# Side-chain preferences at an antibody interface with a YlxR domain

The target was a YlxR domain-containing protein from the Terrabacteria group: MARKKKIPVRTCLGCQEKQSKRELVRIVRTPESEIKLDPTGKANGRGTYVCPSEDCLEKALKKDKLKKALNTGVSEEEKEKIRTEWDQFQK

The starting binder was an antibody Fv: VH: QVQLQQSGPRLVRPSQTLSLTCAISGDSITNSALAWSWIRQSPSRGLEWLGRTYYYERWSNDYAVSVKSRITVNPDTSRNQFTLQLNSVTPEDTALYYCARMGLLPPSPDKEYWGQGTLVTVSS VL: QSALTQPASVSGSPGQSITISCTGTSSDIGGYFYVTWYQQHPDKAPKVLLYYNNKRASGVSSRFSGSKSGNTASLTISGLQAEDQADYHCSSYNVDDDLVFGGGTKLTVL

The predicted pose of the binder on its target:
């Protein structure tokens, strides 16, 4: 018997609002320790989620939010790489 | 500027395969920010998303549950186009078929472009 | 048998406001899903009008607004104009990651 399916819900690291995973952009730390956007949600590794808005991205990049979410240090160069990738996918 | 040009037969007999092509100009089918979709429209069912293909690190497809057993969407990088194949058609597959460029990350309204539409009739 | 239910038609006079509803199950349009609205003029492909429930696409007049409560989304057009006469469709990515649509609403401007 098919019951109501589970909605895969995640919390945006930027604004702390809950949304379906489909509506969020994943940032991942791969097993090879690369930190990048994961637009398909299919990359292996520890991930966190951000609303697809520039405001939420900038909030997520502040302070130690990514460090805590991904359990690794995140350099300013890595944050700038994320901004560049973000512009590619959003623009 | 981006344009999507559709082609393919407008009459298909029941039980046969519906095949349509969407040629892309002004963009590359391998653009990793994008997905390439098929949507159809009929009076009885309205708009229906059928599926998509996209290239991010590798080629992937997503298909609507309702047609998953009958559909294939194929990219052709050499011709910068993608095709729809829908097997075992019935008259209920009669519709206006659209191809569309969409952002891989939804919603991405500024990335969304639709082709002109192709009316396909499934009839004996 | 669209996944989302819209009224088949709505009419209004120039200058009036109208609202088009879009309702479905929690699996199709529930509280964690965003709604997109499309405008479609005759013989044209649909164009995105609103996304994220209420955010206007580039170039869309502020006369178009949206809201969502529970399993129902609403498109409101204020200051109705003749050019608003078109079909309007709602859509959502559902729990299966399928893009589902409403049946469409024909707006007639009298």
């Amino acid at each position: 018997m098919a019951r109501k399916k589970k909605i895969p819900v995640r919390t945006c690291l930027g604004c702390q609002e809950k949304q379906s995973k489909r509506e969020l952009v994943r940032i991942v730390r791969t097993p090879e320790s690369e930190i990048k956007l994961d637009p398909t949600g299919k990359a292996n590794g520890r991930g966190t989620y951000v609303c697809p808005s520039e405001d939420c991205l900038e909030k997520a990049l502040k302070k130690d939010k990514l460090k805590k979410a991904l359990n690794t240090g995140v350099s300013e160069e890595e944050k700038e790489k994320i901004r560049t990738e973000w512009d590619q996918f959003q623009k | 500027q981006v344009q999507l040009q559709q082609s393919g037969p407008r009459l298909v007999r029941p039980s046969q395969t519906l095949s349509l092509t969407c040629a892309i100009s002004g963009d590359s089918i391998t653009n990793s920010a994008l997905a390439w979709s098929w949507i159809r429209q009929s009076p009885s069912r309205g708009l229906e998303w059928l599926g998509r293909t996209y290239y991010y690190e590798r080629w992937s497809n997503d298909y609507a549950v309702s047609v998953k057993s009958r559909i294939t969407v194929n990219p052709d990088t050499s011709r910068n186009q993608f095709t729809l194949q829908l097997n075992s058609v019935t008259p209920e597959d009669t519709a206006l078929y659209y191809c569309a460029r969409m952002g891989l990350l939804p919603p991405s309204p500024d990335k969304e472009y639709w082709g002109q539409g192709t009316l396909v009739t499934v009839s004996s | 048998q669209s996944a989302l239910t819209q009224p088949a038609s709505v009419s209004g006079s120039p200058g009036q406001s109208i609202t088009i509803s879009c309702t479905g199950t929690s699996s199709d349009i529930g509280g964690y899903f965003y709604v997109t609205w499309y405008q479609q003029h005759p013989d044209k492909a649909p164009k995105v009008l609103l996304y994220y429930n209420n955010k206007r696409a580039s170039g869309v007049s502020s006369r178009f607004s949206g809201s969502k409560s529970g399993n129902t989304a609403s498109l409101t057009i204020s200051g109705l104009q003749a050019e608003d006469q078109a079909d309007y469709h709602c859509s959502s990515y559902n729990v299966d990651d399928d893009l589902v649509f409403g049946g469409g609403t024909k707006l007639t401007v009298l």

The site had two main regions. The heavy chain covered target V25, P39, T40 and F89, a largely nonpolar patch bordered by target K36 and K42. The light chain met the target's basic N-terminal segment and its polar stretch from K18 to E23. All structures and outcomes described here were computed, and none was measured in a laboratory.

Residues are numbered sequentially along each chain, without an antibody numbering scheme. Each variant was built on, and compared with, the baseline, meaning the best design up to that point.

## CDR-H2, CDR-L1 and neighboring loops

The first variant, heavy-chain S60D + light-chain Y34T, was favored by the calculation. Heavy-chain S60 had only grazed target K42, whereas aspartate formed a salt bridge with it. Light-chain Y34 had hydrogen-bonded to target Q19 and rested against Q19 and E23; the smaller threonine left Q19 but packed against and hydrogen-bonded to E23. Elsewhere, the heavy-chain P106 backbone gained a hydrogen bond to target R22, which no longer lay near the like charge of heavy-chain R52. Either mutation could have supplied the benefit, and both entered the baseline.

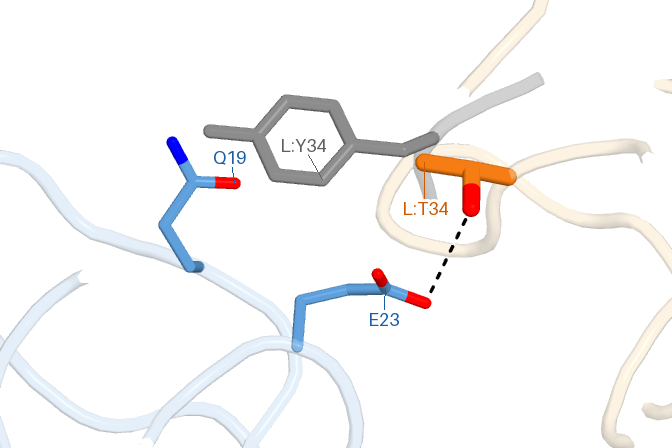
Light-chain Y34T is shown with target Q19 and E23, with the old side chain in gray, the new one in orange and target residues in blue. Each close-up shows one of several predicted models, with close polar atoms joined by dashes; some don't hold up in repeat predictions, and the text doesn't count them.

Heavy-chain E57L + P106L was strongly disfavored. The former residue had made a salt bridge with target K36, and the latter, in CDR-H3, the backbone bond to target R22. The variant could not be placed reliably on the target. Losing a charge pair or loosening a proline-constrained loop might each have been responsible.

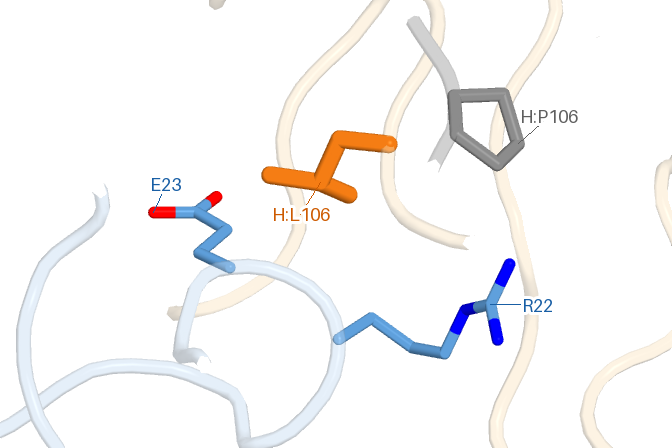
Heavy-chain P106L is shown with target R22 and E23.

The calculation also went on to heavy-chain N61P + light-chain Y32F, which it strongly disfavored. Heavy-chain N61 had lain at the fringe of target K42, while light-chain Y32 had nestled against target V9, K18, Q19 and S20. No dependable pose emerged. Proline may have distorted CDR-H2, or the tyrosine hydroxyl may have mattered.

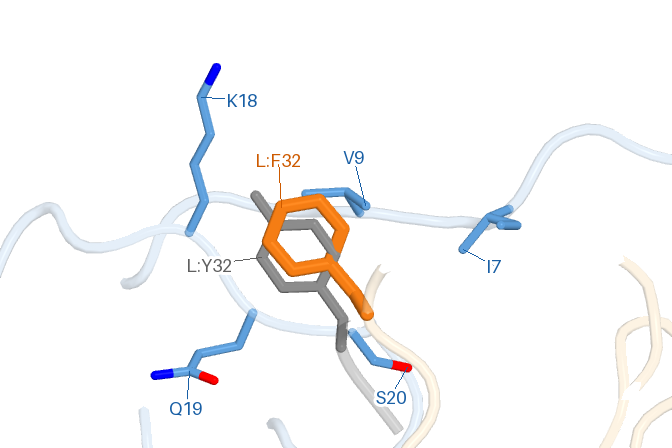
Light-chain Y32F is shown with target I7, V9, K18, Q19 and S20.

Heavy-chain D60E + light-chain T34L was disfavored. The longer glutamate retained the salt bridge to target K42 and added packing against it. Leucine still touched target E23 but could not reproduce threonine's hydrogen bond, and heavy-chain L104 lost contact with target P39. Placing a hydrocarbon beside a carboxylate was a plausible cost, although the two mutations were not separated.

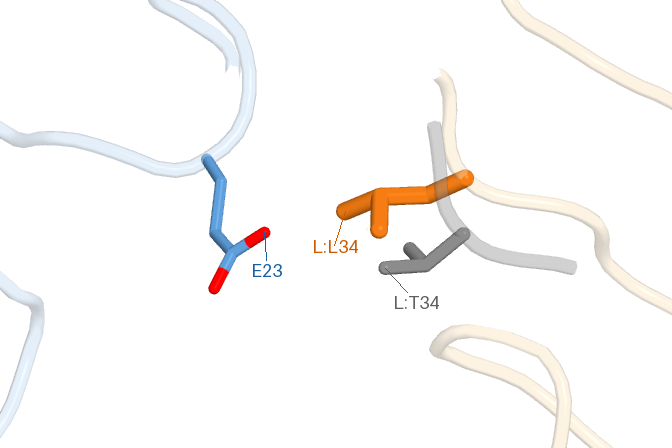
Light-chain T34L is shown beside target E23.

## Aromatic side chains around the site

Light-chain F33Y was neither favored nor disfavored, so the baseline kept phenylalanine. Both rings lay against target I7 and S20, and the added hydroxyl found no partner. The bond from heavy-chain P106 to target R22 disappeared without evident penalty, suggesting that it contributed little.

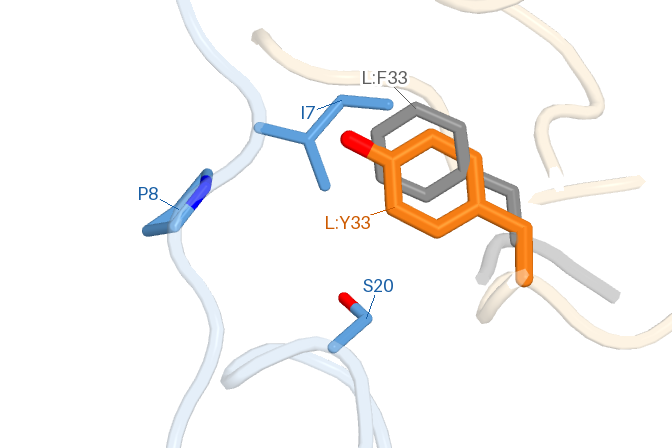
Light-chain F33Y is shown with target I7, P8 and S20.

Combining light-chain F33H + Y93E gave a variant that the calculation disfavored. Histidine kept the contact with target I7 but lost that with S20. In CDR-L3, glutamate preserved tyrosine's packing against target R22 and added a salt bridge. An apparently complementary charge pair was therefore not enough to improve this double mutant.

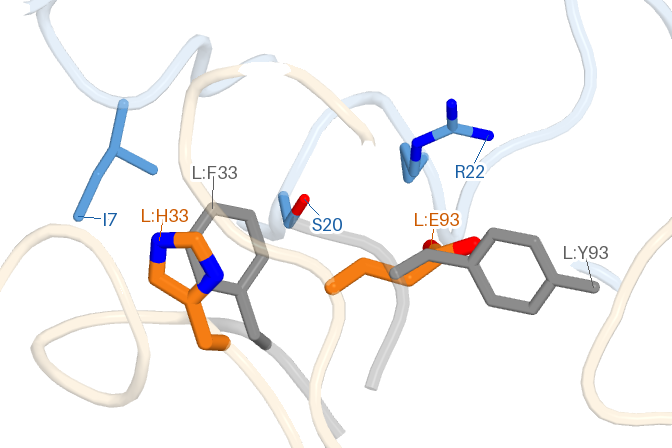
Light-chain F33H + Y93E is shown with target I7, S20 and R22.

Heavy-chain A33Y + Y54K was likewise disfavored. In CDR-H1, alanine had only skimmed target Q88 and F89, whereas tyrosine packed against P39 and F89. However, heavy-chain Y56 and L104 lost target F89, and heavy-chain L105 lost target P39, as though the new ring had displaced its neighbors. At heavy-chain position 54, packing against target T40 and a hydrogen bond to K42 gave way to a presumably repulsive meeting of two lysines.

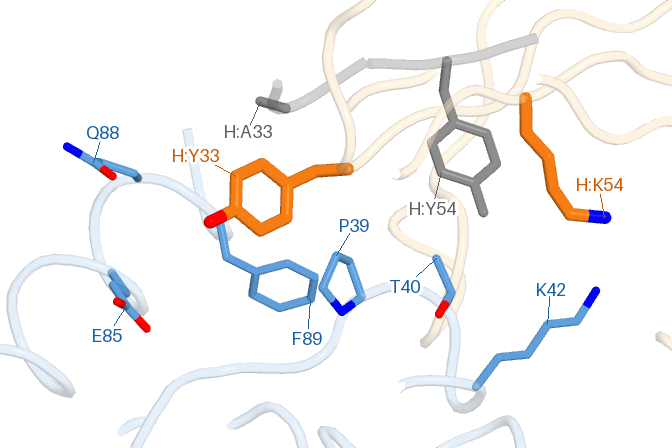
Heavy-chain A33Y + Y54K is shown with target P39, T40, K42, E85, Q88 and F89.

## CDR-H3 and the target's C-terminal end

With heavy-chain W36I + K111L, the design was strongly disfavored. Heavy-chain K111 had hydrogen-bonded to the backbone of target F89 and K91, which a leucine side chain cannot do. Heavy-chain W36 had made no persistent target contact, but may have supported the antibody fold. The predicted pose was too uncertain to distinguish these explanations.

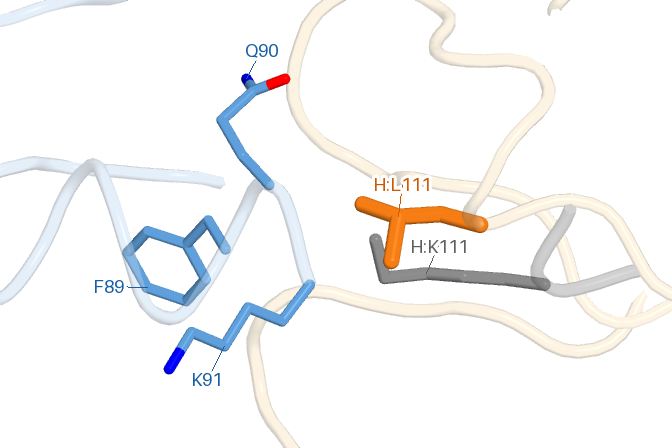
Heavy-chain K111L is shown with target F89, Q90 and K91.

The single mutation heavy-chain K111I was disfavored by the calculation. Isoleucine lost the bonds to the target backbone and made no lasting contact in their place, while heavy-chain L104 slipped from target F89. This isolated a contribution from the lysine, probably because its flexible, amine-tipped side chain suited the exposed backbone oxygens at the target's C-terminus.

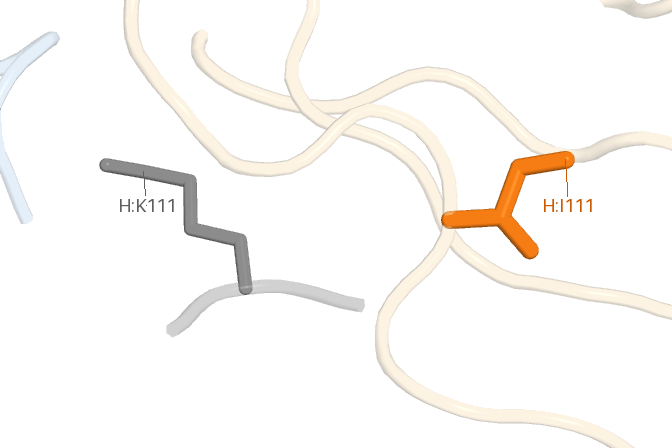
Heavy-chain K111I is shown with the old binder laid onto the new pose and no target residue close enough to draw.

Heavy-chain D60P + L104F was disfavored by a wide margin. Proline removed the carboxylate that had paired with target K42, and phenylalanine added bulk where leucine had fitted against target P39, T40 and F89. With no trustworthy pose, lost charge, backbone strain and crowding all remained possible causes.

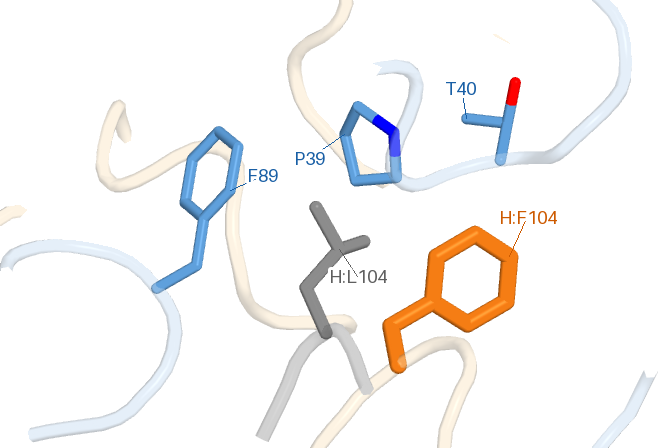
Heavy-chain L104F is shown with target P39, T40 and F89.

## The light-chain loops and the base of CDR-H3

Light-chain Y32G was disfavored. Tyrosine had spanned target V9, K18, Q19 and S20, whereas glycine made only glancing contact with target Q19, S20 and E23. The loss of a broad packing surface in CDR-L1 was the likeliest explanation.

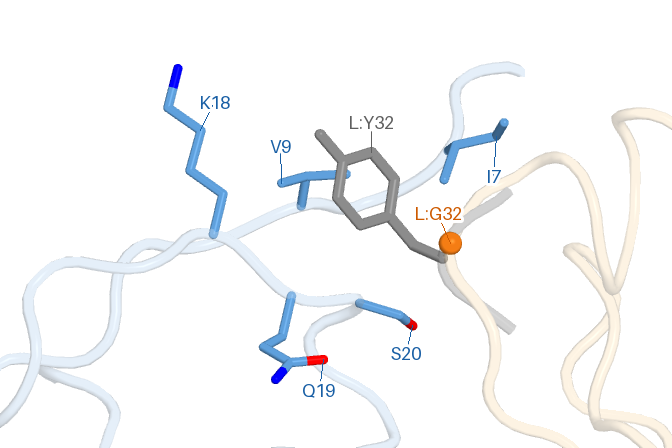
Light-chain Y32G is shown with target I7, V9, K18, Q19 and S20.

When light-chain D96Y was introduced, the calculation disfavored it. Aspartate had packed against target K5 and formed a salt bridge with it; tyrosine lay against target K4 and K6 instead. Light-chain V95 also lost target K5, and light-chain F33 lost target I7. This lysine-rich segment appeared better served here by an acid than by a ring.

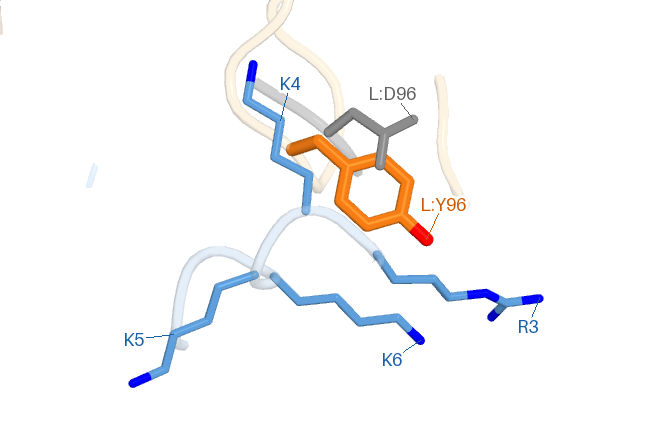
Light-chain D96Y is shown with target R3, K4, K5 and K6, with the old binder laid onto the new pose.

Heavy-chain M102K left the assessment essentially unchanged and was not retained. Neither side chain engaged the target consistently. Heavy-chain Y56 lost contacts with target L37 and F89, and heavy-chain L104 with target P39, but these changes carried no clear net cost.

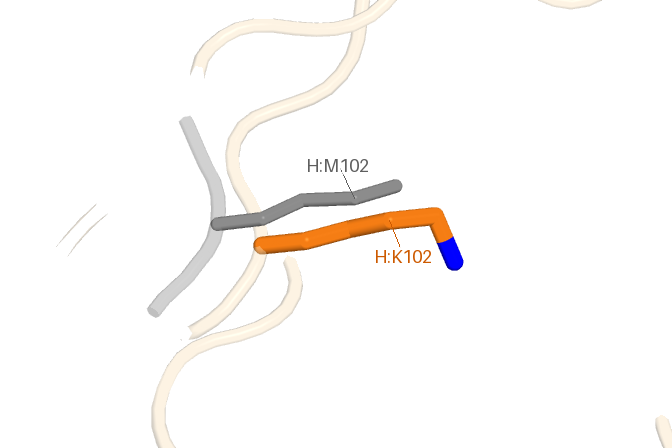
Heavy-chain M102K is shown with no target residue near enough to draw.

Light-chain Y93R was strongly favored by the calculation and joined the baseline. Tyrosine had packed against target R22, while arginine only brushed R22 and E23, and the heavy-chain P106 bond to target R22 was lost. These contacts did not explain the gain. An effect on loop conformation or longer-range electrostatics was conceivable but not demonstrated.

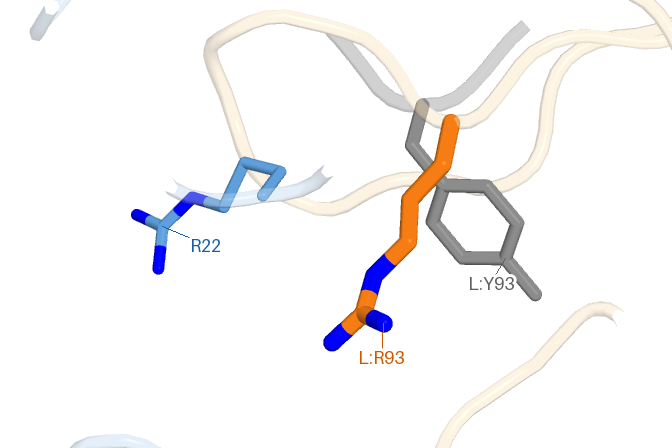
Light-chain Y93R is shown beside target R22.

On that background, light-chain G31P + F33Y was favored, and both mutations were carried forward. Glycine had made marginal contact with target Q19, and proline had no stable partner. The new tyrosine kept target S20 but lost I7, while light-chain V95 gained packing against target K6. Because F33Y alone had been neutral, stiffening of CDR-L1 by proline was a possible reason, but the baseline had since changed and neither mutation could be credited separately.

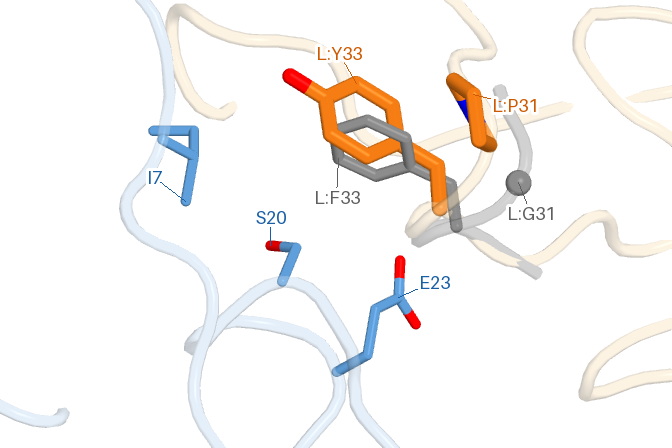
Light-chain G31P + F33Y is shown with target I7, S20 and E23.

## The heavy chain around target P39 to K42

Heavy-chain Y54E was disfavored. Glutamate formed a salt bridge with target K42 in place of tyrosine's hydrogen bond, but gave up the packing against target T40. The pose shifted, with heavy-chain Y56 moving from target P39 and F89 to T40 and K42. Variants carrying either charge at this position had now fallen behind, suggesting that the ring's fit mattered more than charge.

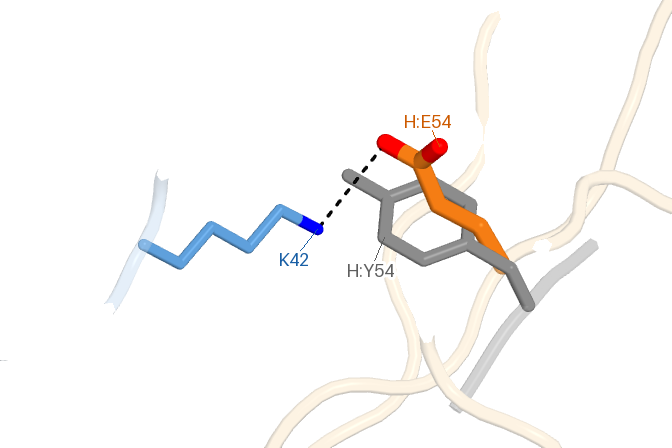
Heavy-chain Y54E is shown with target K42, with the old binder laid onto the new pose.

Heavy-chain L105D + S108G produced a strongly disfavored design. The leucine had packed against target V25, P39 and F89 while its backbone bonded to target Q90, and the serine had hydrogen-bonded to the backbone of target F89. No reliable arrangement of the complex was found. Burying a carboxylate in this nonpolar patch would probably be costly, although glycine also removed a hydroxyl and may have loosened CDR-H3.

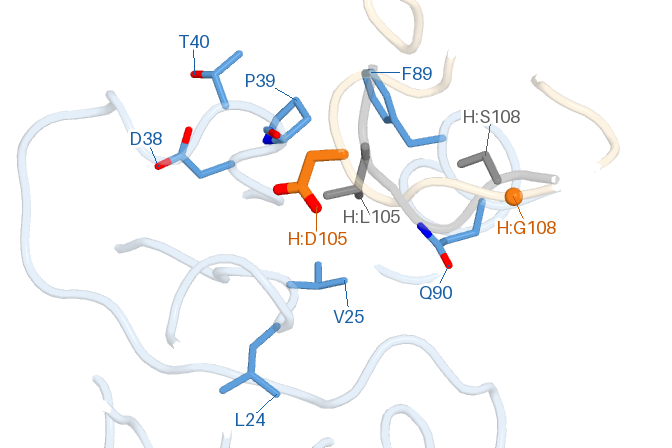
Heavy-chain L105D + S108G is laid onto the earlier design's pose, with target L24, V25, D38, P39, T40, F89 and Q90.

## The interface as a whole

The best design carried heavy-chain S60D and light-chain G31P + F33Y + Y34T + Y93R. It was strongly favored over the starting antibody, and its interface was predicted with confidence.

Its sequence was: VH: QVQLQQSGPRLVRPSQTLSLTCAISGDSITNSALAWSWIRQSPSRGLEWLGRTYYYERWDNDYAVSVKSRITVNPDTSRNQFTLQLNSVTPEDTALYYCARMGLLPPSPDKEYWGQGTLVTVSS VL: QSALTQPASVSGSPGQSITISCTGTSSDIGPYYTVTWYQQHPDKAPKVLLYYNNKRASGVSSRFSGSKSGNTASLTISGLQAEDQADYHCSSRNVDDDLVFGGGTKLTVL

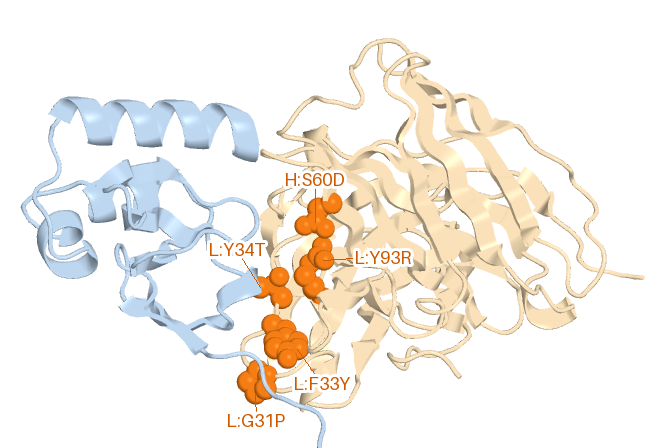
The whole final complex is shown with the target in pale blue, the binder in pale orange and the side chains that differ from the start as orange spheres.

The predictions favored a binder that covered the target's nonpolar patch and placed acids beside its basic residues. In the heavy chain, L104, L105 and Y56 together covered target V25, P39, T40 and F89, with a small residue at heavy-chain position 33 apparently leaving them room. Heavy-chain Y54 combined packing with a hydrogen bond, and heavy-chain S108 and K111 bonded to the target's C-terminal backbone. Heavy-chain E57 paired with target K36, and heavy-chain D60 and D62 with target K42.

In the light chain, the preferred arrangement had tyrosine at position 32 across target V9 and K18 to S20, a small hydroxyl-bearing residue at 34 beside target E23, and aspartates at 96 and 97 facing target K5 and R22. Arginine at light-chain position 93 gave the only gain traced to a single mutation, despite its sparse contacts, while light-chain P31 and Y33 were supported only as a pair.

The predictions argued most directly against removing the rings of heavy-chain Y54 and light-chain Y32, or the charges of heavy-chain K111 and light-chain D96. Paired mutations also cautioned, less conclusively, against proline at heavy-chain positions 60 and 61, and against added bulk at heavy-chain L104 or charge at L105. A new salt bridge did not by itself ensure a favored design, particularly when existing packing was lost along with it.